# Refining a helical minibinder against TatB

## The starting design

The starting design was a 71-residue minibinder with four helices, modelled against a bacterial sequence annotated as preprotein translocase subunit TatB.

Target: MKFNKNDDGTYELDVTGYVCPHPQLYTLKCMEKLKDGMIMDVLIDNPSSVESVTQACNGKGYEILETTNPKSGVTALKIQK

Starting binder: SRSLFDFVEELAEQAGIPEEDFLNLFVEFMENEEELTEEDYKREFEKFLRKYGVDADEYEEDFEEFISFLN

Predicted complex (target, then binder):
């Protein structure tokens, strides 16, 4: 798992290479550490993990602002706290 | 209250160490939370600072705040 800082000053969490339940667990742990309204991109390479993270965000009231595919097999979720 | 990211941004500026390097140290601690003791975290935090030529003795209170975010 790796953090990067985007050019616009937002954070990116790379959870690629992990399988359930780790992408969901790590995404939620990191989202808890943001201030309200902050945005984090999460990179996921497993479709069922994308679903699990999406469901976890909905349960916490986090909004998924954008879903993109920056490269084959990788989904990027832009999540706001 | 101050978020992890606000704390790390300030800590990184004071230490002269890239913010991303501190965040990735935190991630390593979070991934190994069930396996590492506080003494292990302190040793790894001090080792990290010395890698950048920073005097670890000056950052003992910062270490305590850093690991407080694991809870």
């Amino acid at each position: 798992m790796k953090f990067n800082k985007n050019d616009d000053g937002t954070y990116e969490l790379d959870v690629t290479g992990y399988v359930c339940p780790h992408p969901q667990l790590y995404t939620l742990k990191c989202m808890e550490k943001l201030k309200d309204g902050m945005i984090m991109d999460v990179l996921i390479d497993n479709p069922s993990s994308v679903e699990s993270v999406t469901q976890a965000c909905n349960g916490k009231g986090y909004e998924i602002l954008e879903t993109t595919n920056p490269k084959s097999g990788v989904t990027a979720l832009k999540i706001q706290k | 209250s101050r978020s992890l990211f606000d704390f790390v941004e300030e800590l990184a500026e004071q230490a002269g160490i890239p913010e991303e390097d501190f965040l990735n140290l935190f991630v390593e601690f979070m991934e190994n939370e069930e396996e590492l003791t506080e003494e292990d975290y302190k040793r790894e935090f001090e080792k990290f600072l010395r890698k950048y030529g920073v005097d670890a003795d000056e950052y003992e209170e910062d270490f305590e705040e850093f690991i407080s975010f694991l809870n």

Binder helix 2 lay across the target's N-terminal residues, with Leu23 and Val27 against target Phe3, and reached the target helix carrying Tyr26, Lys29 and Lys33. From helix 1, Phe5 touched target Phe3, Tyr11, Lys33 and Leu34. Binder Asp6, Glu19 and Glu33 formed salt bridges with target Lys35, Lys5 and Lys29, respectively.

All structures and binding outcomes here were predicted, not measured. In each round, a script made replacements in the best binder so far, called the parent.

## Helix 2 and the target's N-terminal strand

Round 1 made the replacement V27L in helix 2, where valine had touched target Met1 and Phe3. In short, binding was likely better, and the variant became the parent. Leucine kept those contacts and added target Lys2 and Leu13, while binder Met30 came against target Tyr26 and Cys30. The longer side chain probably filled this hydrophobic patch more completely.

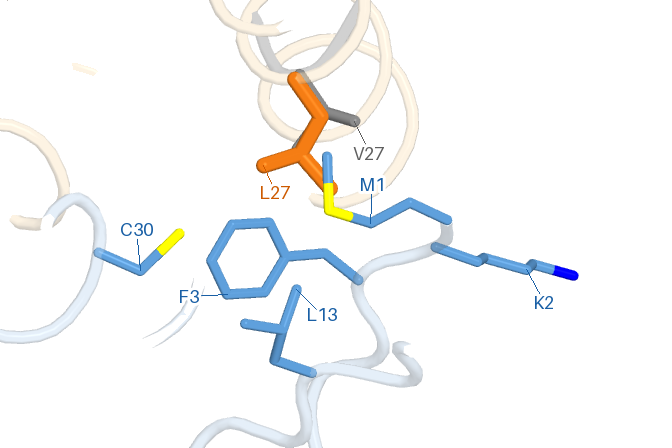
V27L, with the old side chain gray, the new one orange, and target Met1, Lys2, Phe3, Leu13 and Cys30 blue. These views use one predicted model apiece and draw its polar contacts as dashes; the text counts only contacts that most of the models share.

Round 2 tried L23M, one helical turn away, where leucine had rested on target Phe3 and Tyr11. According to the structural model, binding was essentially unaffected, so the parent stayed. Methionine kept Phe3 but lost Tyr11, suggesting that another nonpolar side chain of similar size could serve here.

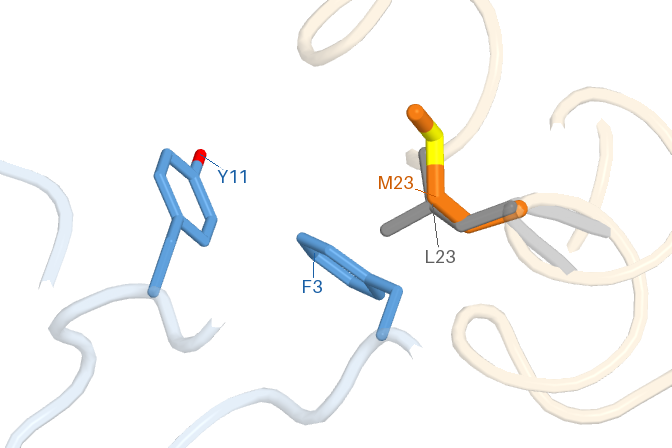
L23M beside target Phe3 and Tyr11.

Round 3 combined E33D and E39R. Binder Glu33 had paired with target Lys29, whereas Glu39, in helix 3, had no steady target contact. Neither parent nor variant was predicted to be the better binder, and the parent was retained. The shorter aspartate lost the salt bridge, and arginine found no partner. That bridge apparently contributed little.

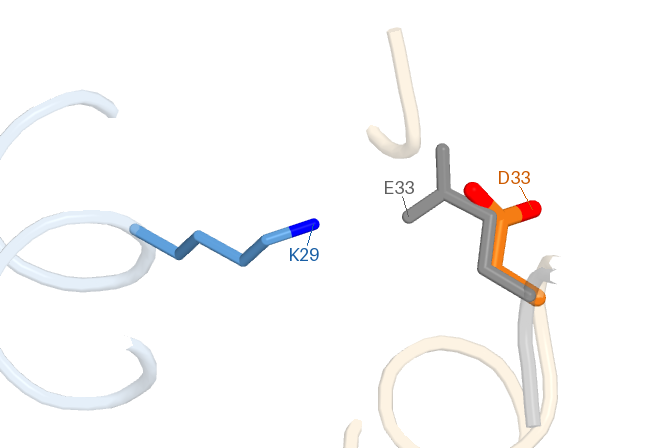
E33D beside target Lys29.

Round 4 introduced F26W in helix 2, where phenylalanine had lain against target Lys33. According to the prediction, this made the binder far better at holding the target, and it was carried forward. Tryptophan touched the same lysine, so the contacts alone did not explain the gain. Its broader ring may have covered the lysine's hydrocarbon stem more fully.

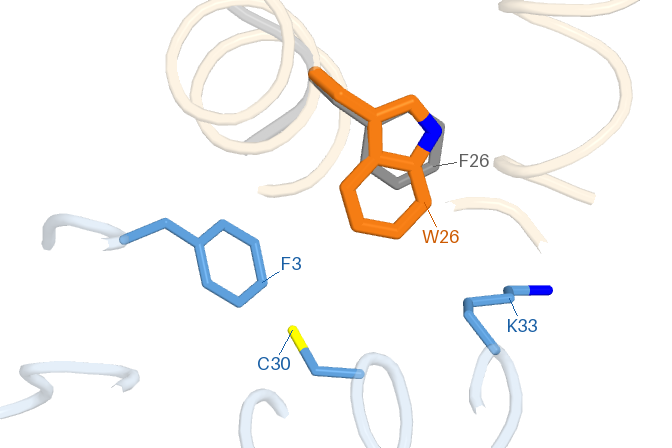
F26W with target Phe3, Cys30 and Lys33.

Round 5 paired L27H with E31D. Leu27 had occupied the patch around target Phe3, while Glu31 had touched target Met1, Tyr18 and Tyr26 and hydrogen-bonded to Tyr18. Predicted binding went down sharply, and the variant was dropped. It had no reliable placement on the target. Polar histidine may have suited the hydrophobic patch poorly, or aspartate may have fallen short of Tyr18.

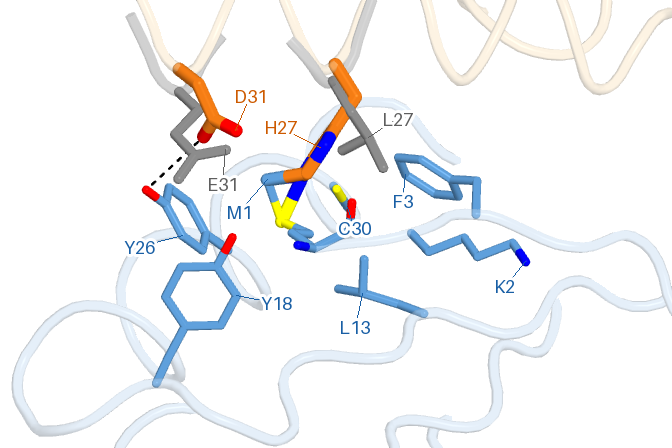
L27H and E31D with target Met1, Phe3, Leu13, Tyr18 and Tyr26.

## The rim and the patch around target Tyr11

Round 6 made E20N near the start of helix 2. Glutamate had touched target Asn4 and Lys5 and hydrogen-bonded to the Lys5 backbone. The result was likely worse binding, so the parent stood. Asparagine kept the hydrogen bond but no longer lay against Lys5, and binder Glu19 lost its contacts with target Tyr11. A new salt bridge from binder Glu9 to Lys5 apparently did not compensate.

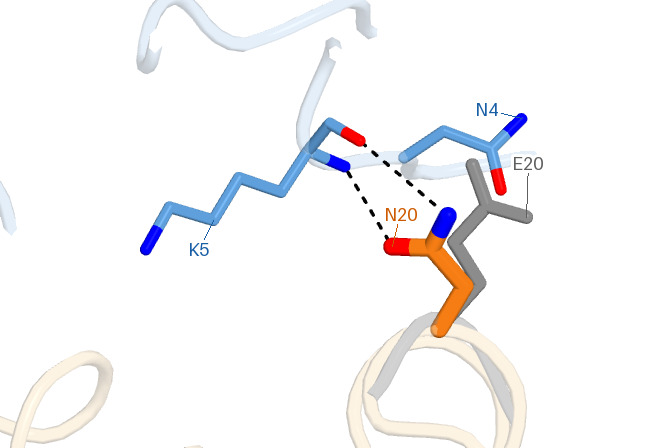
E20N beside target Asn4 and Lys5.

Round 7 tested N71Q at the binder's C-terminus, where asparagine had only grazed target Lys33. The model left binding about where it was, and the replacement was not kept. Gln71 hydrogen-bonded to Lys33 through its backbone, but such a bond at a chain end was probably worth little.

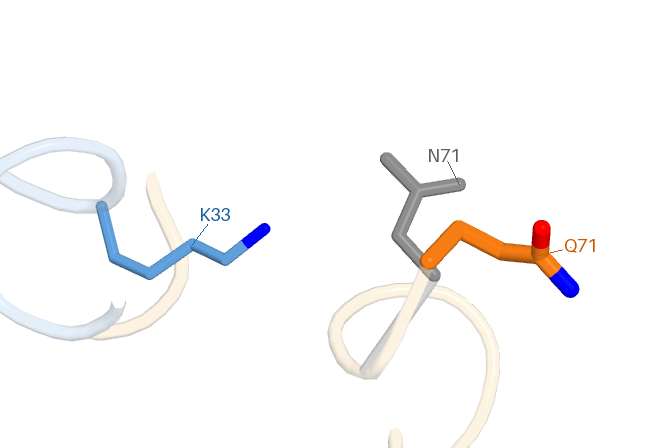
N71Q beside target Lys33.

Round 8 returned to the leucine on target Phe3 and Tyr11 with L23Q. Of the two designs, the parent was predicted to be much the better binder, and it remained. The variant could not be positioned with confidence. Glutamine resembles the tolerated methionine in size, so the likely problem was its polar amide, which is costly to bury without hydrogen-bonding partners.

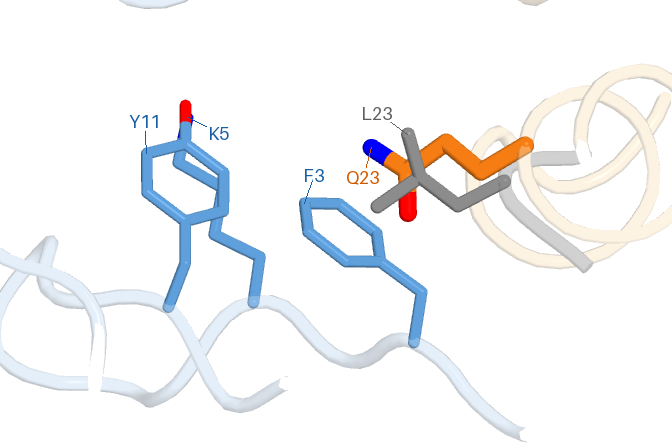
L23Q with target Phe3, Lys5 and Tyr11.

Round 9 combined F5H, E19Q and E31Q. Phe5 had touched target Phe3, Tyr11, Lys33 and Leu34; Glu19 had bonded to target Lys5 and Tyr11, and Glu31 to target Tyr18. The prediction made this binder far worse at holding the target, and it was discarded. No dependable complex emerged. A more polar ring at position 5 and the removal of negative charge from beside a lysine-rich surface were both plausible causes.

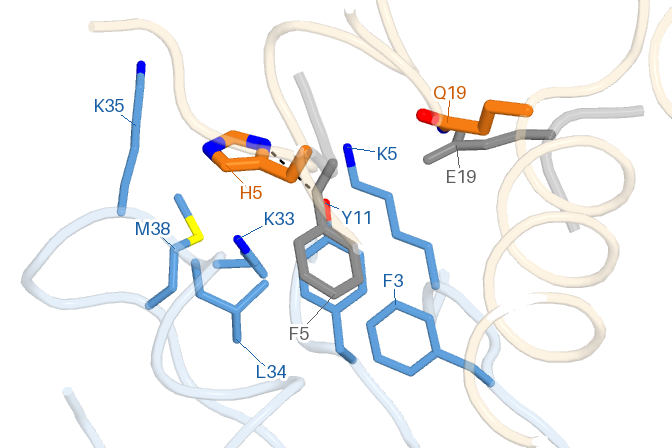
F5H and E19Q with target Phe3, Lys5, Tyr11, Lys33 and Leu34.

## Helix 1 and the face of helix 2

Round 10 brought together F5P, M30L and N71Q. Phe5 had sat among target Phe3, Tyr11, Lys33 and Leu34, Met30 had touched target Tyr26 and Lys29, and Asn71 had brushed Lys33. Predicted binding went up, and all three replacements entered the parent.

Pro5 touched target Tyr11, Leu34 and Met38, Leu30 kept methionine's partners, and Gln71 again bonded to Lys33. Binder Ser3 reached Leu34, and binder Leu4 formed a backbone-to-backbone hydrogen bond with Lys33. Proline is often comfortable in a helix's first turn, and its compact ring may have let helix 1 settle closer. N71Q alone had been neutral, but F5P and M30L were never separated.

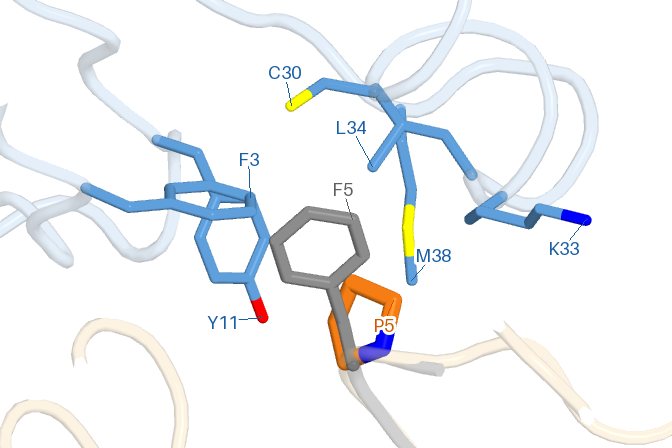
F5P with target Phe3, Tyr11, Lys33, Leu34 and Met38.

Round 11 made E19Y, E20W and N24Q. Glu19 had paired with target Lys5, while Glu20 and Asn24 had hydrogen-bonded to the backbone of target Lys5 and Phe3, respectively. The verdict was likely much worse binding, and the parent was kept. The model found no convincing arrangement. Bulky rings and a longer amide may have disrupted the polar bonds along the target strand, which depend on precise distances.

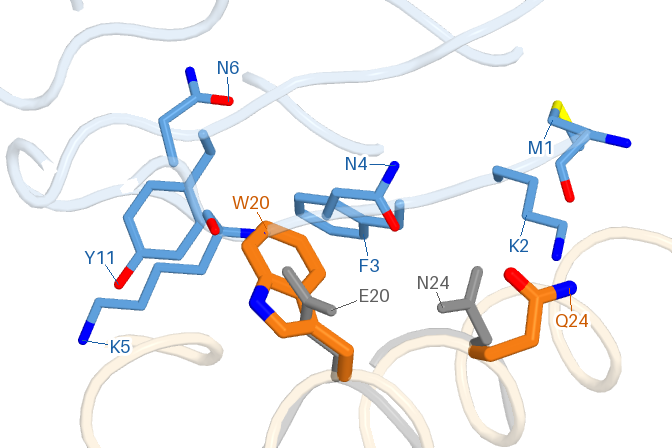
E20W and N24Q, laid onto the parent's pose, with target Lys2, Phe3, Asn4 and Lys5.

Round 12 tried K47R in helix 3, where lysine had made no lasting contact with the target. According to the model, binding was unaffected, and the parent stayed. Arginine also made none, as expected for a like-charged exchange away from the interface.

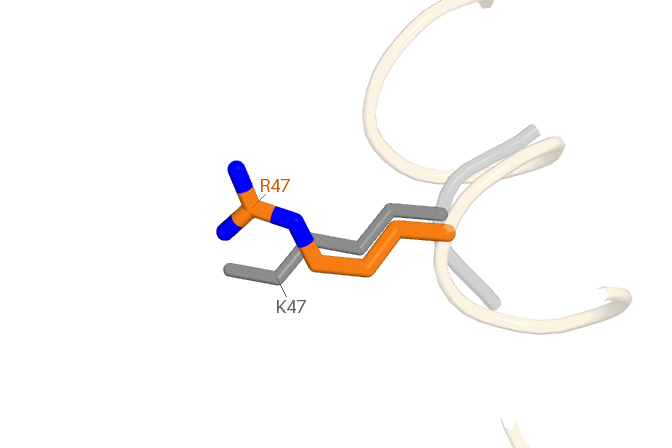
K47R, with no target residue near enough to be drawn.

Round 13 restored starting residues with P5F, L27V and L30M. Pro5 had touched target Tyr11, Leu34 and Met38; Leu27, target Met1, Lys2, Phe3 and Leu13; and Leu30, target Tyr26 and Lys29. The parent was by far the better predicted binder and was retained. Phe5 regained its former partners and Met30 added target Met1 and Cys30, but Val27 reached only Phe3, and the recent contacts of binder Ser3 and Leu4 disappeared. This agreed with rounds 1 and 10 without apportioning the loss.

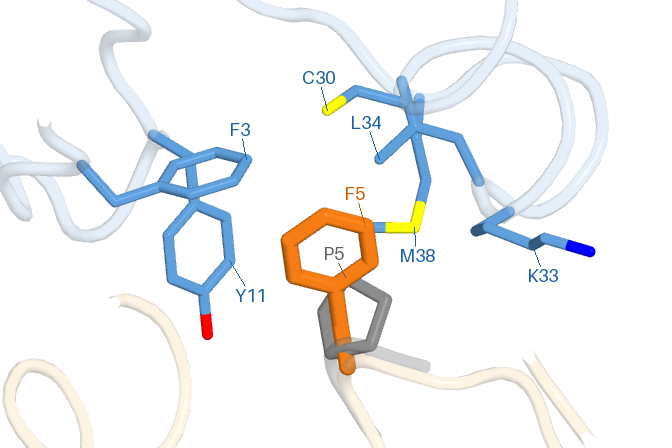
P5F with target Phe3, Tyr11, Lys33, Leu34 and Met38.

Round 14 combined P5Y, at the proline beside target Tyr11, Leu34 and Met38, with E20S and E33D. The glutamates had bonded to the target's Lys5 backbone and Lys29 side chain, respectively. The variant was predicted to hold the target far less well and was set aside.

Tyr5 made extensive contacts, reaching target Met40 and hydrogen-bonding to the backbone of target Cys30, yet binder Ser3 and Leu4 again lost their new contacts. Ser20 and Asp33 both lost the glutamates' bonds. Because E33D had been tolerated earlier, suspicion fell on the bulky tyrosine and the short serine.

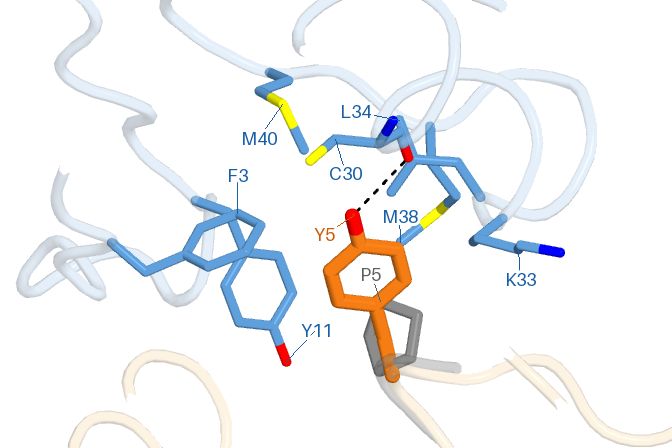
P5Y with target Phe3, Tyr11, Cys30, Leu34, Met38 and Met40.

## Helix 2 and the binder's C-terminus

Round 15 made E20R, L27P and Q71N. Glu20 had bonded to the backbone of target Lys5, Leu27 had covered the patch around target Phe3, and Gln71 had bonded to target Lys33. Computed binding fell steeply, leaving the parent in place. The variant had no trustworthy bound position. Proline in mid-helix breaks backbone hydrogen bonding and probably distorted helix 2, while arginine may have been repelled by Lys5.

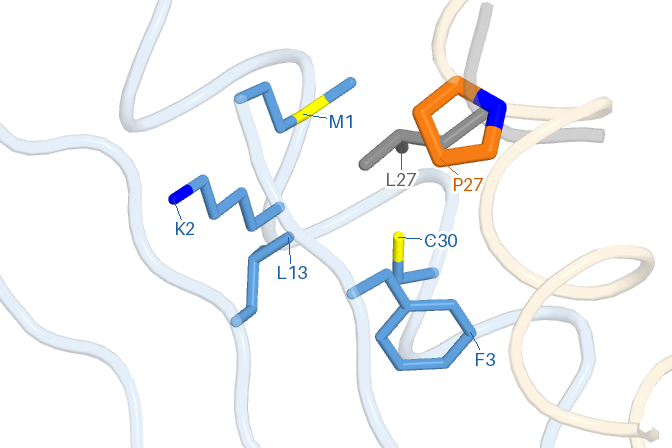
L27P with target Met1, Lys2, Phe3, Leu13 and Cys30.

Round 16 paired E20N with F69L. Glu20 had lain against target Asn4 and Lys5, and Phe69, in helix 4, had hydrogen-bonded to target Lys33 through its backbone. The outcome was likely better binding, and this variant became the parent.

Asn20 held the Lys5 backbone as glutamate had, and Leu69 kept the bond to Lys33. Binder Leu23 and Asn24 gained contacts with target Asn4, although Ser3 and Leu4 lost those acquired in round 10. E20N alone had been unfavorable in an earlier parent, so the gain may have come from F69L, the pairing or the changed background.

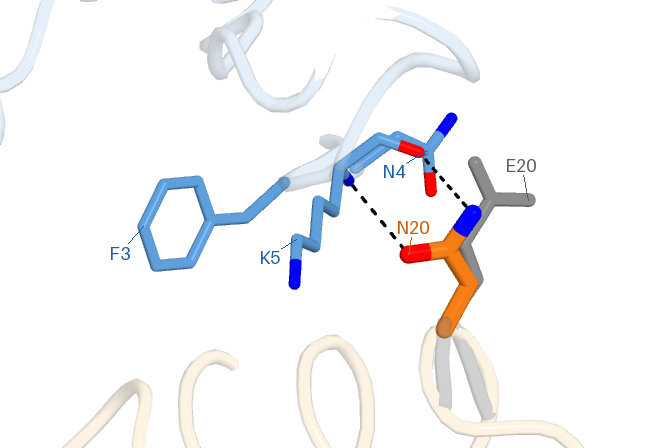
E20N with target Phe3, Asn4 and Lys5.

Round 17 tested N20Y and Q71M, at residues that had hydrogen-bonded to target Lys5 and Lys33, respectively. According to the model, binding decreased greatly, and neither replacement was kept. The complex could not be modelled with confidence. Since position 71 had bonded through its backbone, the likelier cause was tyrosine crowding the target strand.

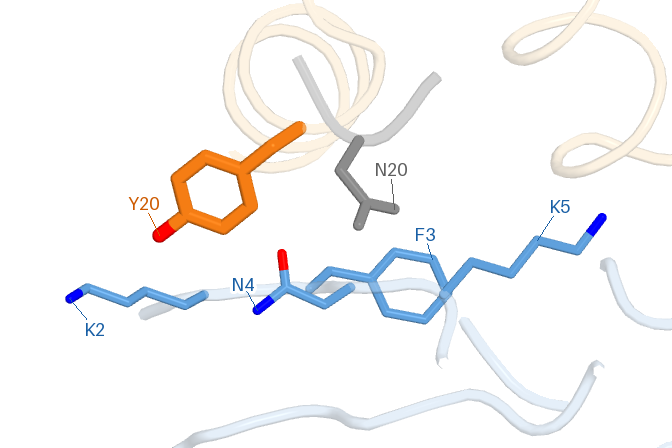
N20Y with target Lys2, Phe3, Asn4 and Lys5.

Round 18 combined E9R, L69T and Q71M. Glu9, in helix 1, had just brushed target Lys5, while the backbones of Leu69 and Gln71 had bonded to target Lys33. The parent was the better predicted binder and stayed. Arg9 placed a positive charge near Lys5, Thr69 kept its bond, and Met71 merely grazed Lys33. Repulsion, the lost bond or threonine's weaker preference for helices could each have contributed.

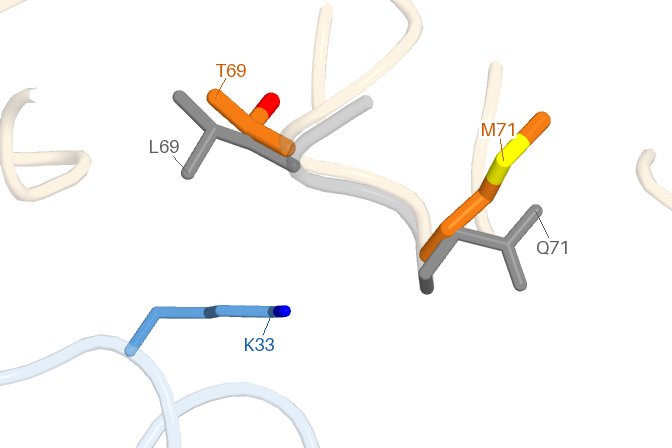
L69T and Q71M beside target Lys33.

## The final complex

The best design was that of round 16, carrying F5P, E20N, F26W, V27L, M30L, F69L and N71Q. Its interface was modelled with confidence, and its predicted binding was far better than that of the starting design.

Final binder: SRSLPDFVEELAEQAGIPENDFLNLWLEFLENEEELTEEDYKREFEKFLRKYGVDADEYEEDFEEFISLLQ

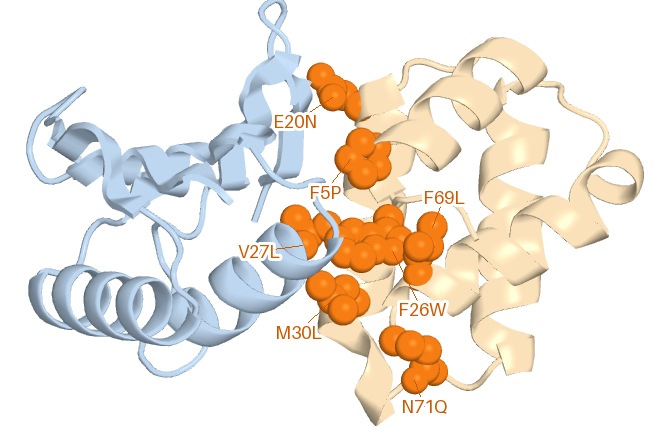
The final complex, with the target pale blue, the binder pale orange and the side chains that differ from the start as orange spheres.

## What the target wants from a binder

The predictions favored a hydrophobic face on helix 2, centered on target Phe3: leucine or methionine at binder position 23, leucine at 27, and tryptophan at 26, which in the final model touched both Phe3 and target Lys33. Proline at 5, against target Tyr11, Leu34 and Met38, and leucines at 30 and 69 were favored only as parts of combinations.

Around this core, the models favored modest polar side chains: asparagine or glutamate at binder position 20 and asparagine at 24, bonding to the target backbone, and glutamate at 31, reaching target Tyr18. Binder Asp6 and Glu19 kept their salt bridges to target Lys35 and Lys5, whereas the bridge to target Lys29 appeared dispensable.

The clearest predicted liability was a polar amide at binder position 23. Evidence from combined replacements also argued against histidine or proline at 27, large aromatic rings at 20, and positive charge near target Lys5.